The starting design is a 117-residue nanobody (VHH) modelled against uteroglobin from Microchiroptera. All structures and binding effects described here are computed, not measured.

Target sequence: MKLALSLLLVTLALCCSDANAKTCPALQNEARAFLLDIKPLFHSILKTFPAPEPAYHSTMAVKYCVDRMSFSNRHKIYDVVEAIVDKCNE

Starting nanobody: QVQLQESGGGLVQPGGSLRLSCAASGSDSRIYSAGWYRQAPGKQRELVAAINAEGNPIYADSVKGRFTISRDNAKNTVYLQMNSLKPEDTAVYYCTAAIVNEPGEYWGQGTQVTVSS

Numbering is sequential along each chain, not by an antibody scheme. In CDR1, Tyr32 lies against target Leu36, Asp37 and Phe71, while Ser33 hydrogen-bonds to the backbone of target Ile38. Framework Tyr37 and Leu47 cover target Pro40. In CDR2, Ala50, Asn52 and Ile58 surround target Leu41, and Glu54 pairs with target Arg32. CDR3 runs along target Asp67, Ser70, Phe71 and Arg74, and its Glu105 forms a salt bridge with target Lys39.

Each round makes substitutions in the parent sequence, the best nanobody so far.

## Round 1

Ala98Gln, Ile99Leu and Val100Arg alter CDR3. Ala98 grazes target Leu36 and Ile38, while Ile99 brushes target Phe71 and Val100 rests on it. For binding, the set is predicted to be beneficial, and it becomes the parent sequence.

Gln98 reaches target Phe71 and hydrogen-bonds to target Arg74, which loses its bond to the nanobody's Glu102 backbone. Leu99 and Arg100 keep their predecessors' contacts. Glutamine's reach may explain the gain, although it is not tested alone.

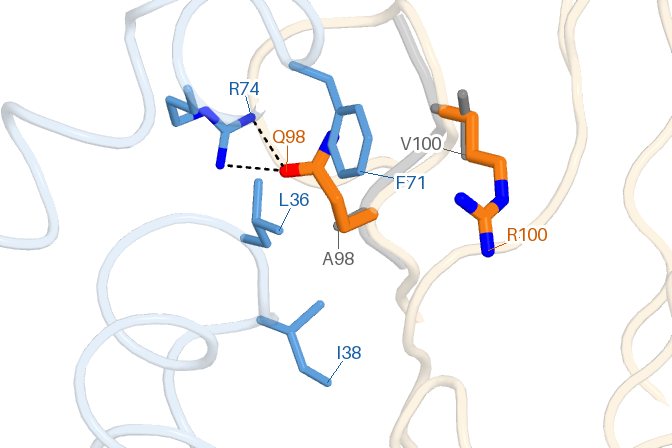
Ala98Gln and Val100Arg (old side chains gray, new orange) with target Leu36, Ile38, Phe71 and Arg74 (blue). These views use one predicted model apiece and draw its polar contacts as dashes; the description keeps to bonds found in a majority of the models.

## Round 2

Gln98Phe, Leu99Phe and Glu105Ala replace, respectively, a partner of target Arg74, a light contact with target Phe71 and the bridge to target Lys39. Against the parent sequence, the variant likely loses heavily on binding.

Phe98 meets target Asp37, Ile38, Asp67 and Arg74, but Ala105 holds no lasting contact. Aromatic packing apparently cannot replace the lost polar bonds.

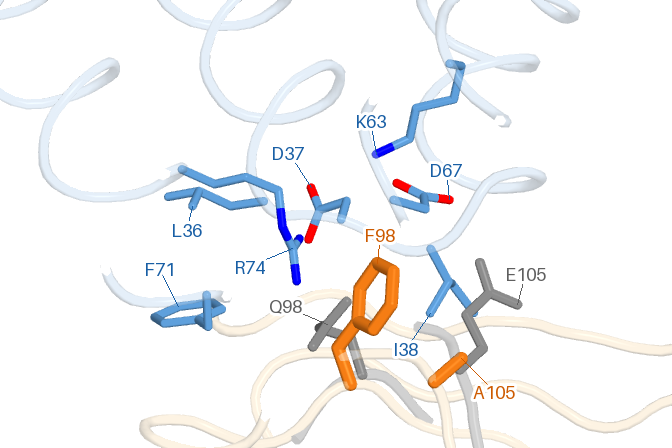
Gln98Phe and Glu105Ala with target Asp37, Ile38, Asp67 and Arg74.

## Round 3

Glu105Thr changes a residue that touches target Ile38 and binds both the backbone and side chain of target Lys39. In summary, the prediction is a setback.

Thr105 only skims target Ile38. Glutamate's length and charge seem to outweigh any repulsion from nearby target Asp67.

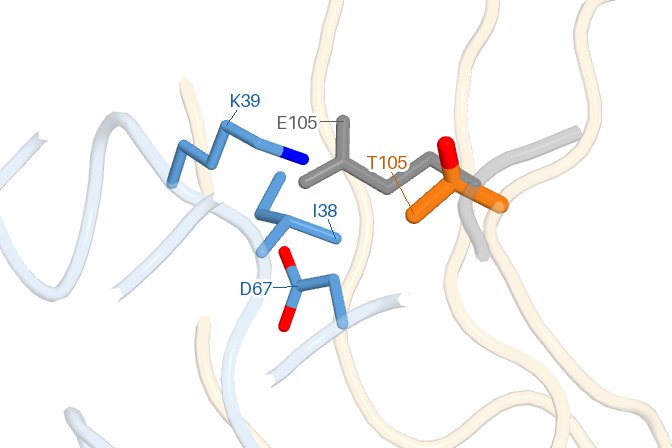
Glu105Thr with target Ile38, Lys39 and Asp67.

## Round 4

Tyr32Val, Gln98Leu, Arg100Ile and Glu102Ile make four neighbors of target Phe71 aliphatic; of these, Glu102 has only a faint contact. The variant's engagement with the target likely fades sharply.

Val32 misses target Leu36 and Asp37, Leu98 cannot hydrogen-bond to target Arg74, and Ile102 disengages, while Ile100 stays on target Phe71. The losses at 32 and 98 probably both contribute.

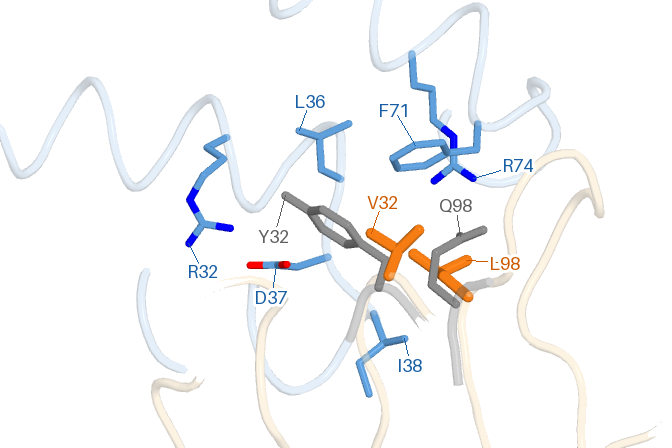
Gln98Leu and Tyr32Val with target Leu36, Asp37, Phe71 and Arg74.

## Round 5

Asn52Thr changes a contact with target Leu41, while Leu99Ile and Arg100Val restore the starting residues beside target Phe71. As far as binding goes, the combination is computed to be detrimental.

All three positions keep their partners. Nanobody Ser33 slips off target Asp37, but the contacts offer no clear explanation.

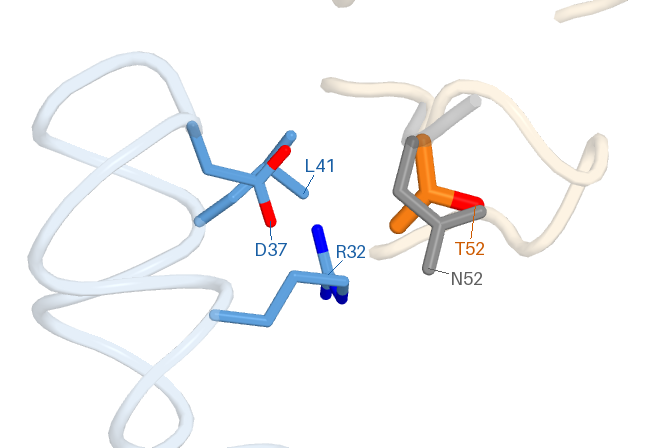
Asn52Thr with target Arg32, Asp37 and Leu41.

## Round 6

Asn52Ser, Asn56Tyr, Gln98Asn and Leu99Ile span two loops. Asn52 touches target Leu41, Asn56 has no regular partner, and Gln98 and Leu99 adjoin target Phe71. Against the parent sequence, this set likely loses on binding by a wide margin.

Ser52 and, faintly, Tyr56 touch target Leu41. Asn98 bonds to the backbone of target Leu36 but gives up target Phe71 and Arg74, perhaps because it is one methylene shorter.

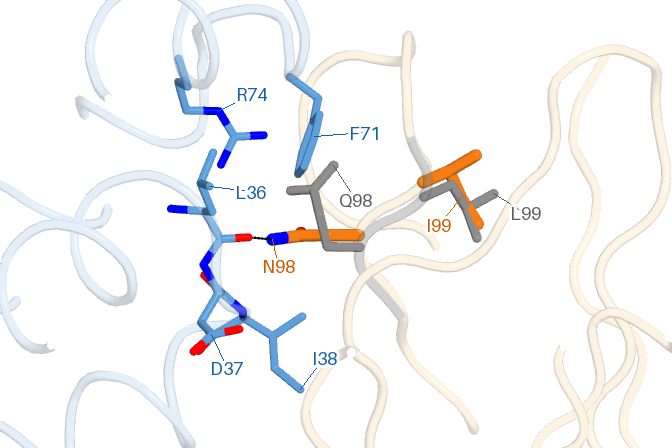
Gln98Asn and Leu99Ile with target Leu36, Ile38, Phe71 and Arg74.

## Round 7

Leu99His puts a polar ring where leucine brushes target Phe71. The computed result is a setback.

His99 makes the same marginal contact, and nanobody Tyr32 leaves target Asp37, so the effect may be indirect.

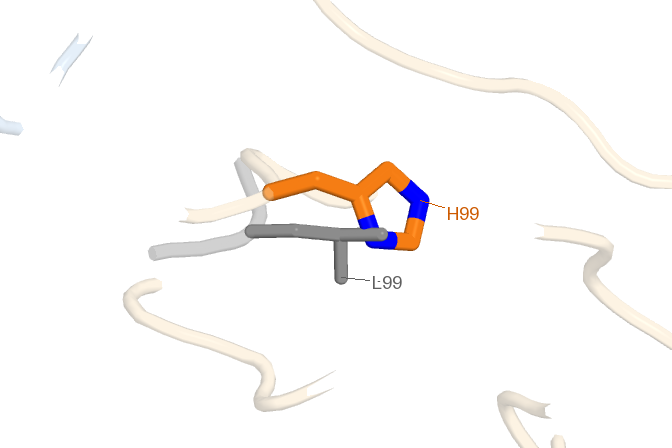
Leu99His, with no target residue close enough to be drawn.

## Round 8

Ser33Arg enlarges a residue that nestles against target Asp37 and bonds to the backbone of target Ile38. Engagement with the target likely falls steeply.

The variant cannot be placed reliably on the target. Arginine is plausibly too large for so close an approach to the backbone.

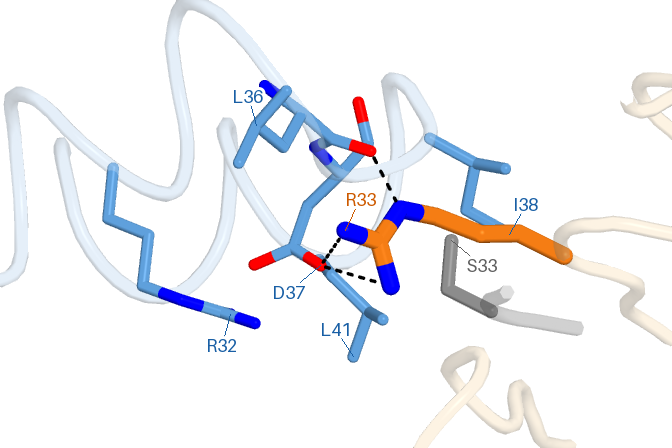
Ser33Arg with target Arg32, Asp37, Ile38 and Leu41.

## Round 9

Glu102Leu removes a charge at the fringe of target Phe71 and Arg74. For binding, the substitution is predicted to be detrimental.

Leu102 remains peripheral, and nanobody Arg100 loses its packing against target Phe71. The hydrophobic side chain seems to gain nothing in exchange.

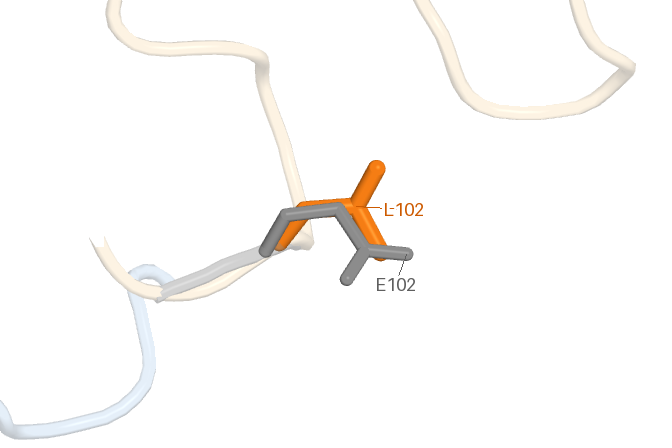
Glu102Leu, with no target residue within drawing range.

## Round 10

Gly35Met adds a side chain where glycine just reaches target Ile38. Against the parent sequence, it likely loses badly on binding.

No dependable binding geometry emerges. Methionine may crowd the interface or disturb the nanobody's own packing.

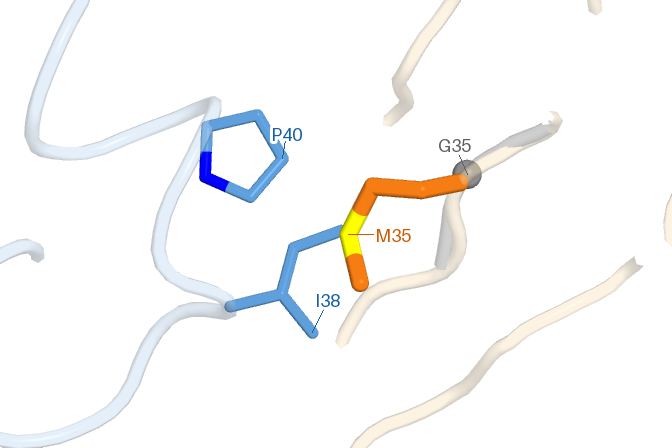
Gly35Met laid onto the earlier design's pose, with target Ile38 and Pro40.

## Round 11

Ser33Val, Ala34Thr, Ile58Val and Glu105Arg are combined. Ser33 and Glu105 bond to target Ile38 and Lys39 respectively, Ala34 grazes target Ile38, and Ile58 covers target Leu41 and Ser44. In summary, a large setback is predicted.

The modelled complex is too uncertain to assign contacts. Losing the serine hydroxyl and placing a positive charge near target Lys39 are both plausible causes.

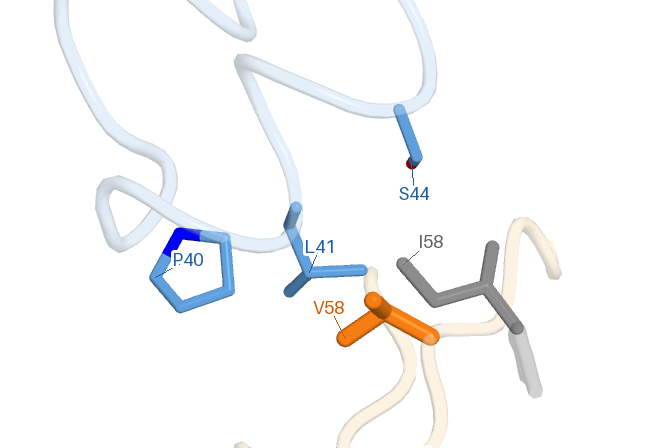
Ile58Val with target Pro40, Leu41 and Ser44.

## Round 12

Tyr32Gln removes the ring lying across target Leu36, Asp37 and Phe71. The variant's engagement likely weakens greatly.

Gln32 retains target Leu36 and Phe71 but not Asp37, and nanobody Gln98 comes away from target Phe71. The broad ring may both cover this patch and support neighboring contacts.

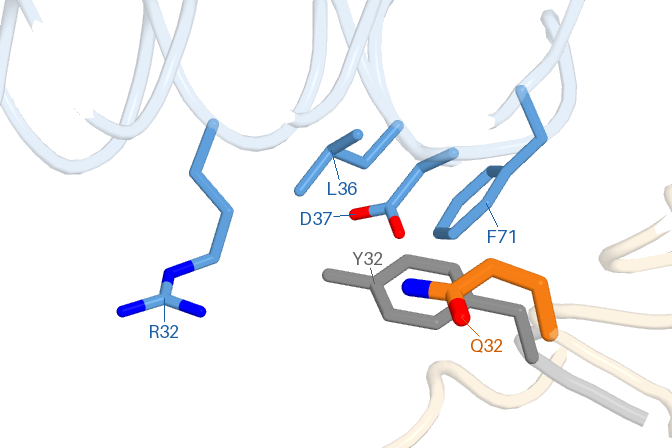
Tyr32Gln with target Arg32, Leu36, Asp37 and Phe71.

## Round 13

Glu102Gly strips the side chain from a residue that skims target Phe71 and Arg74. For binding, it is predicted to be beneficial, and it is carried forward.

Gly102 forms a backbone-to-backbone hydrogen bond with target Phe71. Nanobody Ser33 gains a bond to target Asp37, and Pro103 meets target Arg68. Glycine's flexibility probably lets the loop settle closer than glutamate or leucine allows.

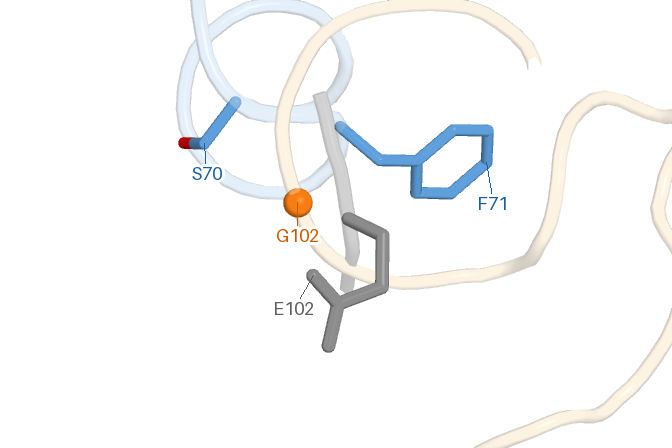
Glu102Gly with target Ser70 and Phe71.

## Round 14

Ile58Leu, Leu99Ile, Arg100Tyr and Pro103Ala come together. Ile58 contacts target Pro40, Leu41 and Ser44, Leu99 and Arg100 adjoin target Phe71, and Pro103 rests on target Arg68 and Ser70. The variant likely wins on binding and replaces the parent sequence.

Leu58 keeps target Leu41 and Ser44, Tyr100 lies against target Phe71, and Ile99 and Ala103 make only light contacts. Nanobody Gln98 adds packing with target Asp37 and Ile38 and a bond to the former's backbone. Removing proline may let CDR3 reseat, but no substitution is isolated.

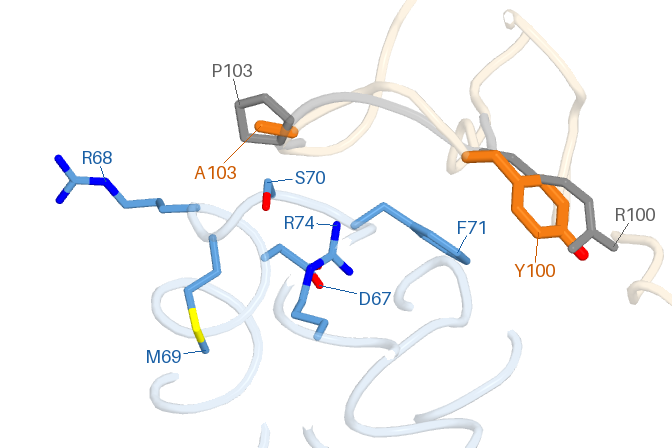
Pro103Ala and Arg100Tyr with target Asp67 through Phe71 and Arg74.

## Round 15

Leu58Ile, Gln98Ala and Ala103Pro restore starting residues, alongside Tyr100Pro at target Phe71. Leu58 covers target Leu41, Gln98 hydrogen-bonds to target Asp37, Asp67 and Arg74, and Ala103 skirts target Ser70. The computed result is a major setback.

Ala98 makes none of those bonds, and nanobody Gly104 loses its backbone bond to target Asp67. The prolines may compound the missing amide by constraining the loop.

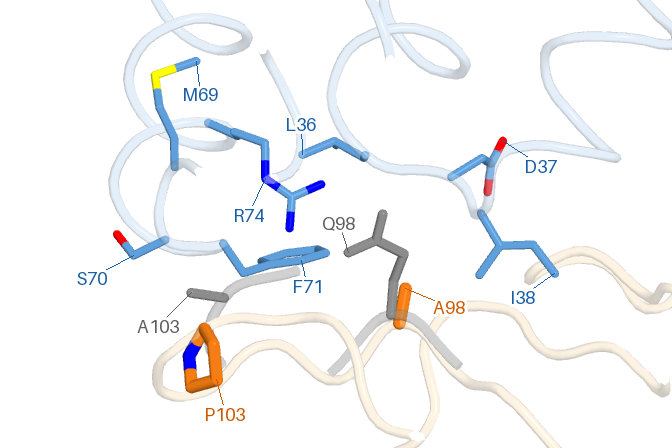
Gln98Ala and Ala103Pro with target Asp37, Ser70, Phe71 and Arg74.

## Round 16

Ser33Met, Ala34Leu and Leu58Met replace, respectively, a hydrogen-bond partner of target Asp37 and Ile38, a faint contact with target Ile38, and packing against target Leu41 and Ser44. Engagement likely fades markedly.

The nanobody finds no reliable placement. As with arginine, bulk at position 33 is a possible cause.

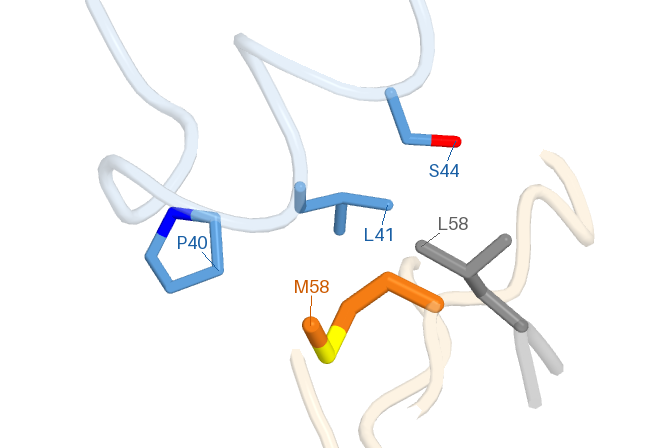
Leu58Met with target Pro40, Leu41 and Ser44.

## Round 17

Asn52Ser shortens a residue that now only brushes target Asp37 and Leu41. As far as binding goes, it is predicted to be neutral, and the parent sequence stands.

Ser52 still grazes target Leu41, suggesting that either small polar residue suits this spot.

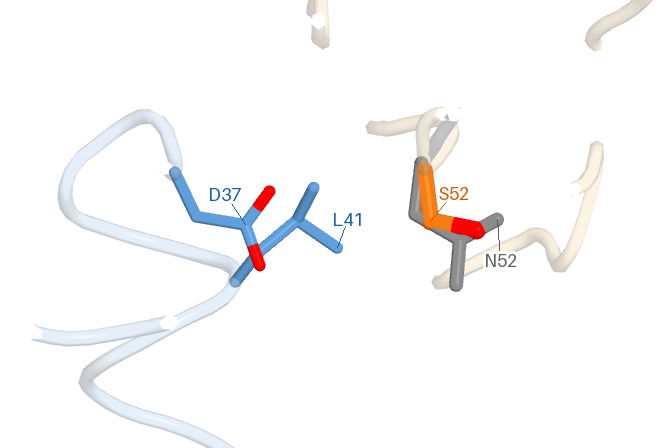
Asn52Ser with target Asp37 and Leu41.

## Round 18

Tyr32Pro, Ala34Tyr, Gly104Ala and Glu105Asp alter CDR1 and CDR3. Tyr32 now also bonds to target Arg32, Ala34 borders target Ile38, and Gly104 and Glu105 hold target Asp67 and Lys39 respectively. Against the parent sequence, the set likely loses heavily on binding.

No trustworthy complex results. Several anchors may be disrupted at once, and their contributions cannot be separated.

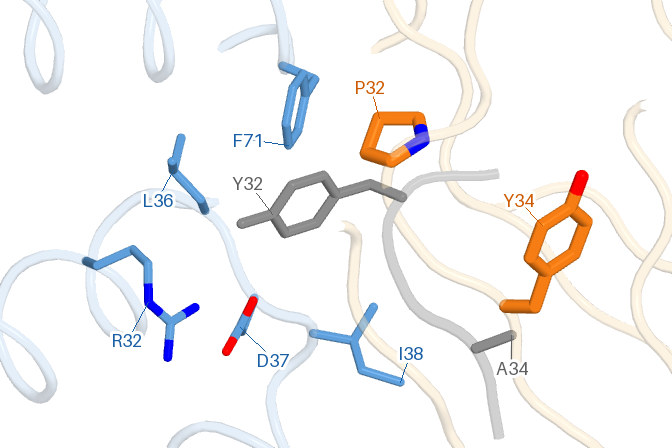
Tyr32Pro and Ala34Tyr with target Arg32, Leu36, Ile38 and Phe71.

## Round 19

Asn52Ser and Leu58Ile change neighbors of target Leu41, Gln98Asp changes the link between target Asp37, Asp67 and Arg74, and Ala103Pro changes a light contact around target Ser70. In summary, the prediction is a large setback.

Asp98 forms a salt bridge with target Arg74, but the bonds from nanobody positions 33, 98 and 104 to the two target aspartates disappear. A short acid near those carboxylates may be unfavorable, and proline may also contribute.

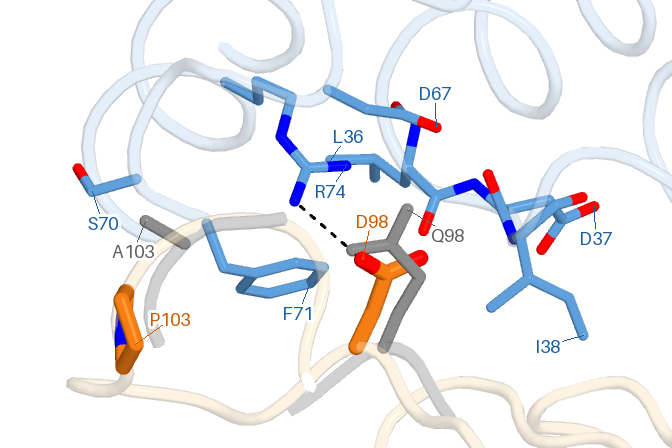
Gln98Asp and Ala103Pro with target Asp37, Asp67, Phe71 and Arg74.

## Final design

The best design comes from round 14 and carries Ile58Leu, Ala98Gln, Val100Tyr, Glu102Gly and Pro103Ala. It is predicted to bind far better than the start, with a confidently modelled interface.

Final sequence: QVQLQESGGGLVQPGGSLRLSCAASGSDSRIYSAGWYRQAPGKQRELVAAINAEGNPLYADSVKGRFTISRDNAKNTVYLQMNSLKPEDTAVYYCTAQIYNGAGEYWGQGTQVTVSS

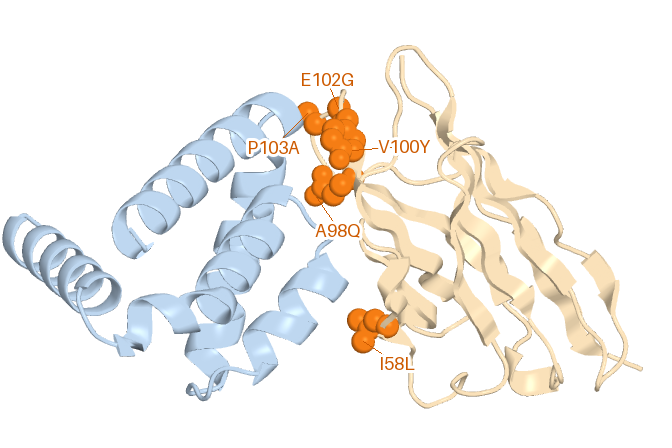
The final complex, with the target pale blue, the nanobody pale orange and side chains that differ from the start as orange spheres.

## What the predictions favor

Along the target's Leu36 to Lys39 stretch, the predictions favor a nanobody with aromatic Tyr32, small hydrogen-bonding Ser33 and long, acidic Glu105, each supported by a single substitution. Nanobody Gln98 links this stretch to target Asp67, Phe71 and Arg74. A long, neutral amide appears best there, although it is only ever changed in combination.

In CDR3, Gly102 and Gly104 supply backbone hydrogen bonds, Tyr100 covers target Phe71, and Ala103 may help the loop settle. Nanobody Tyr37, Leu47, Ala50 and Leu58 provide hydrophobic cover for target Pro40 and Leu41, while position 52 tolerates serine.

The predictions disfavor bulk at nanobody positions 33 and 35, histidine at 99, leucine at 102, and loss of the ring at 32 or the glutamate at 105. Less certainly, they also disfavor prolines in CDR3 and trading its polar bonds for hydrophobic surface.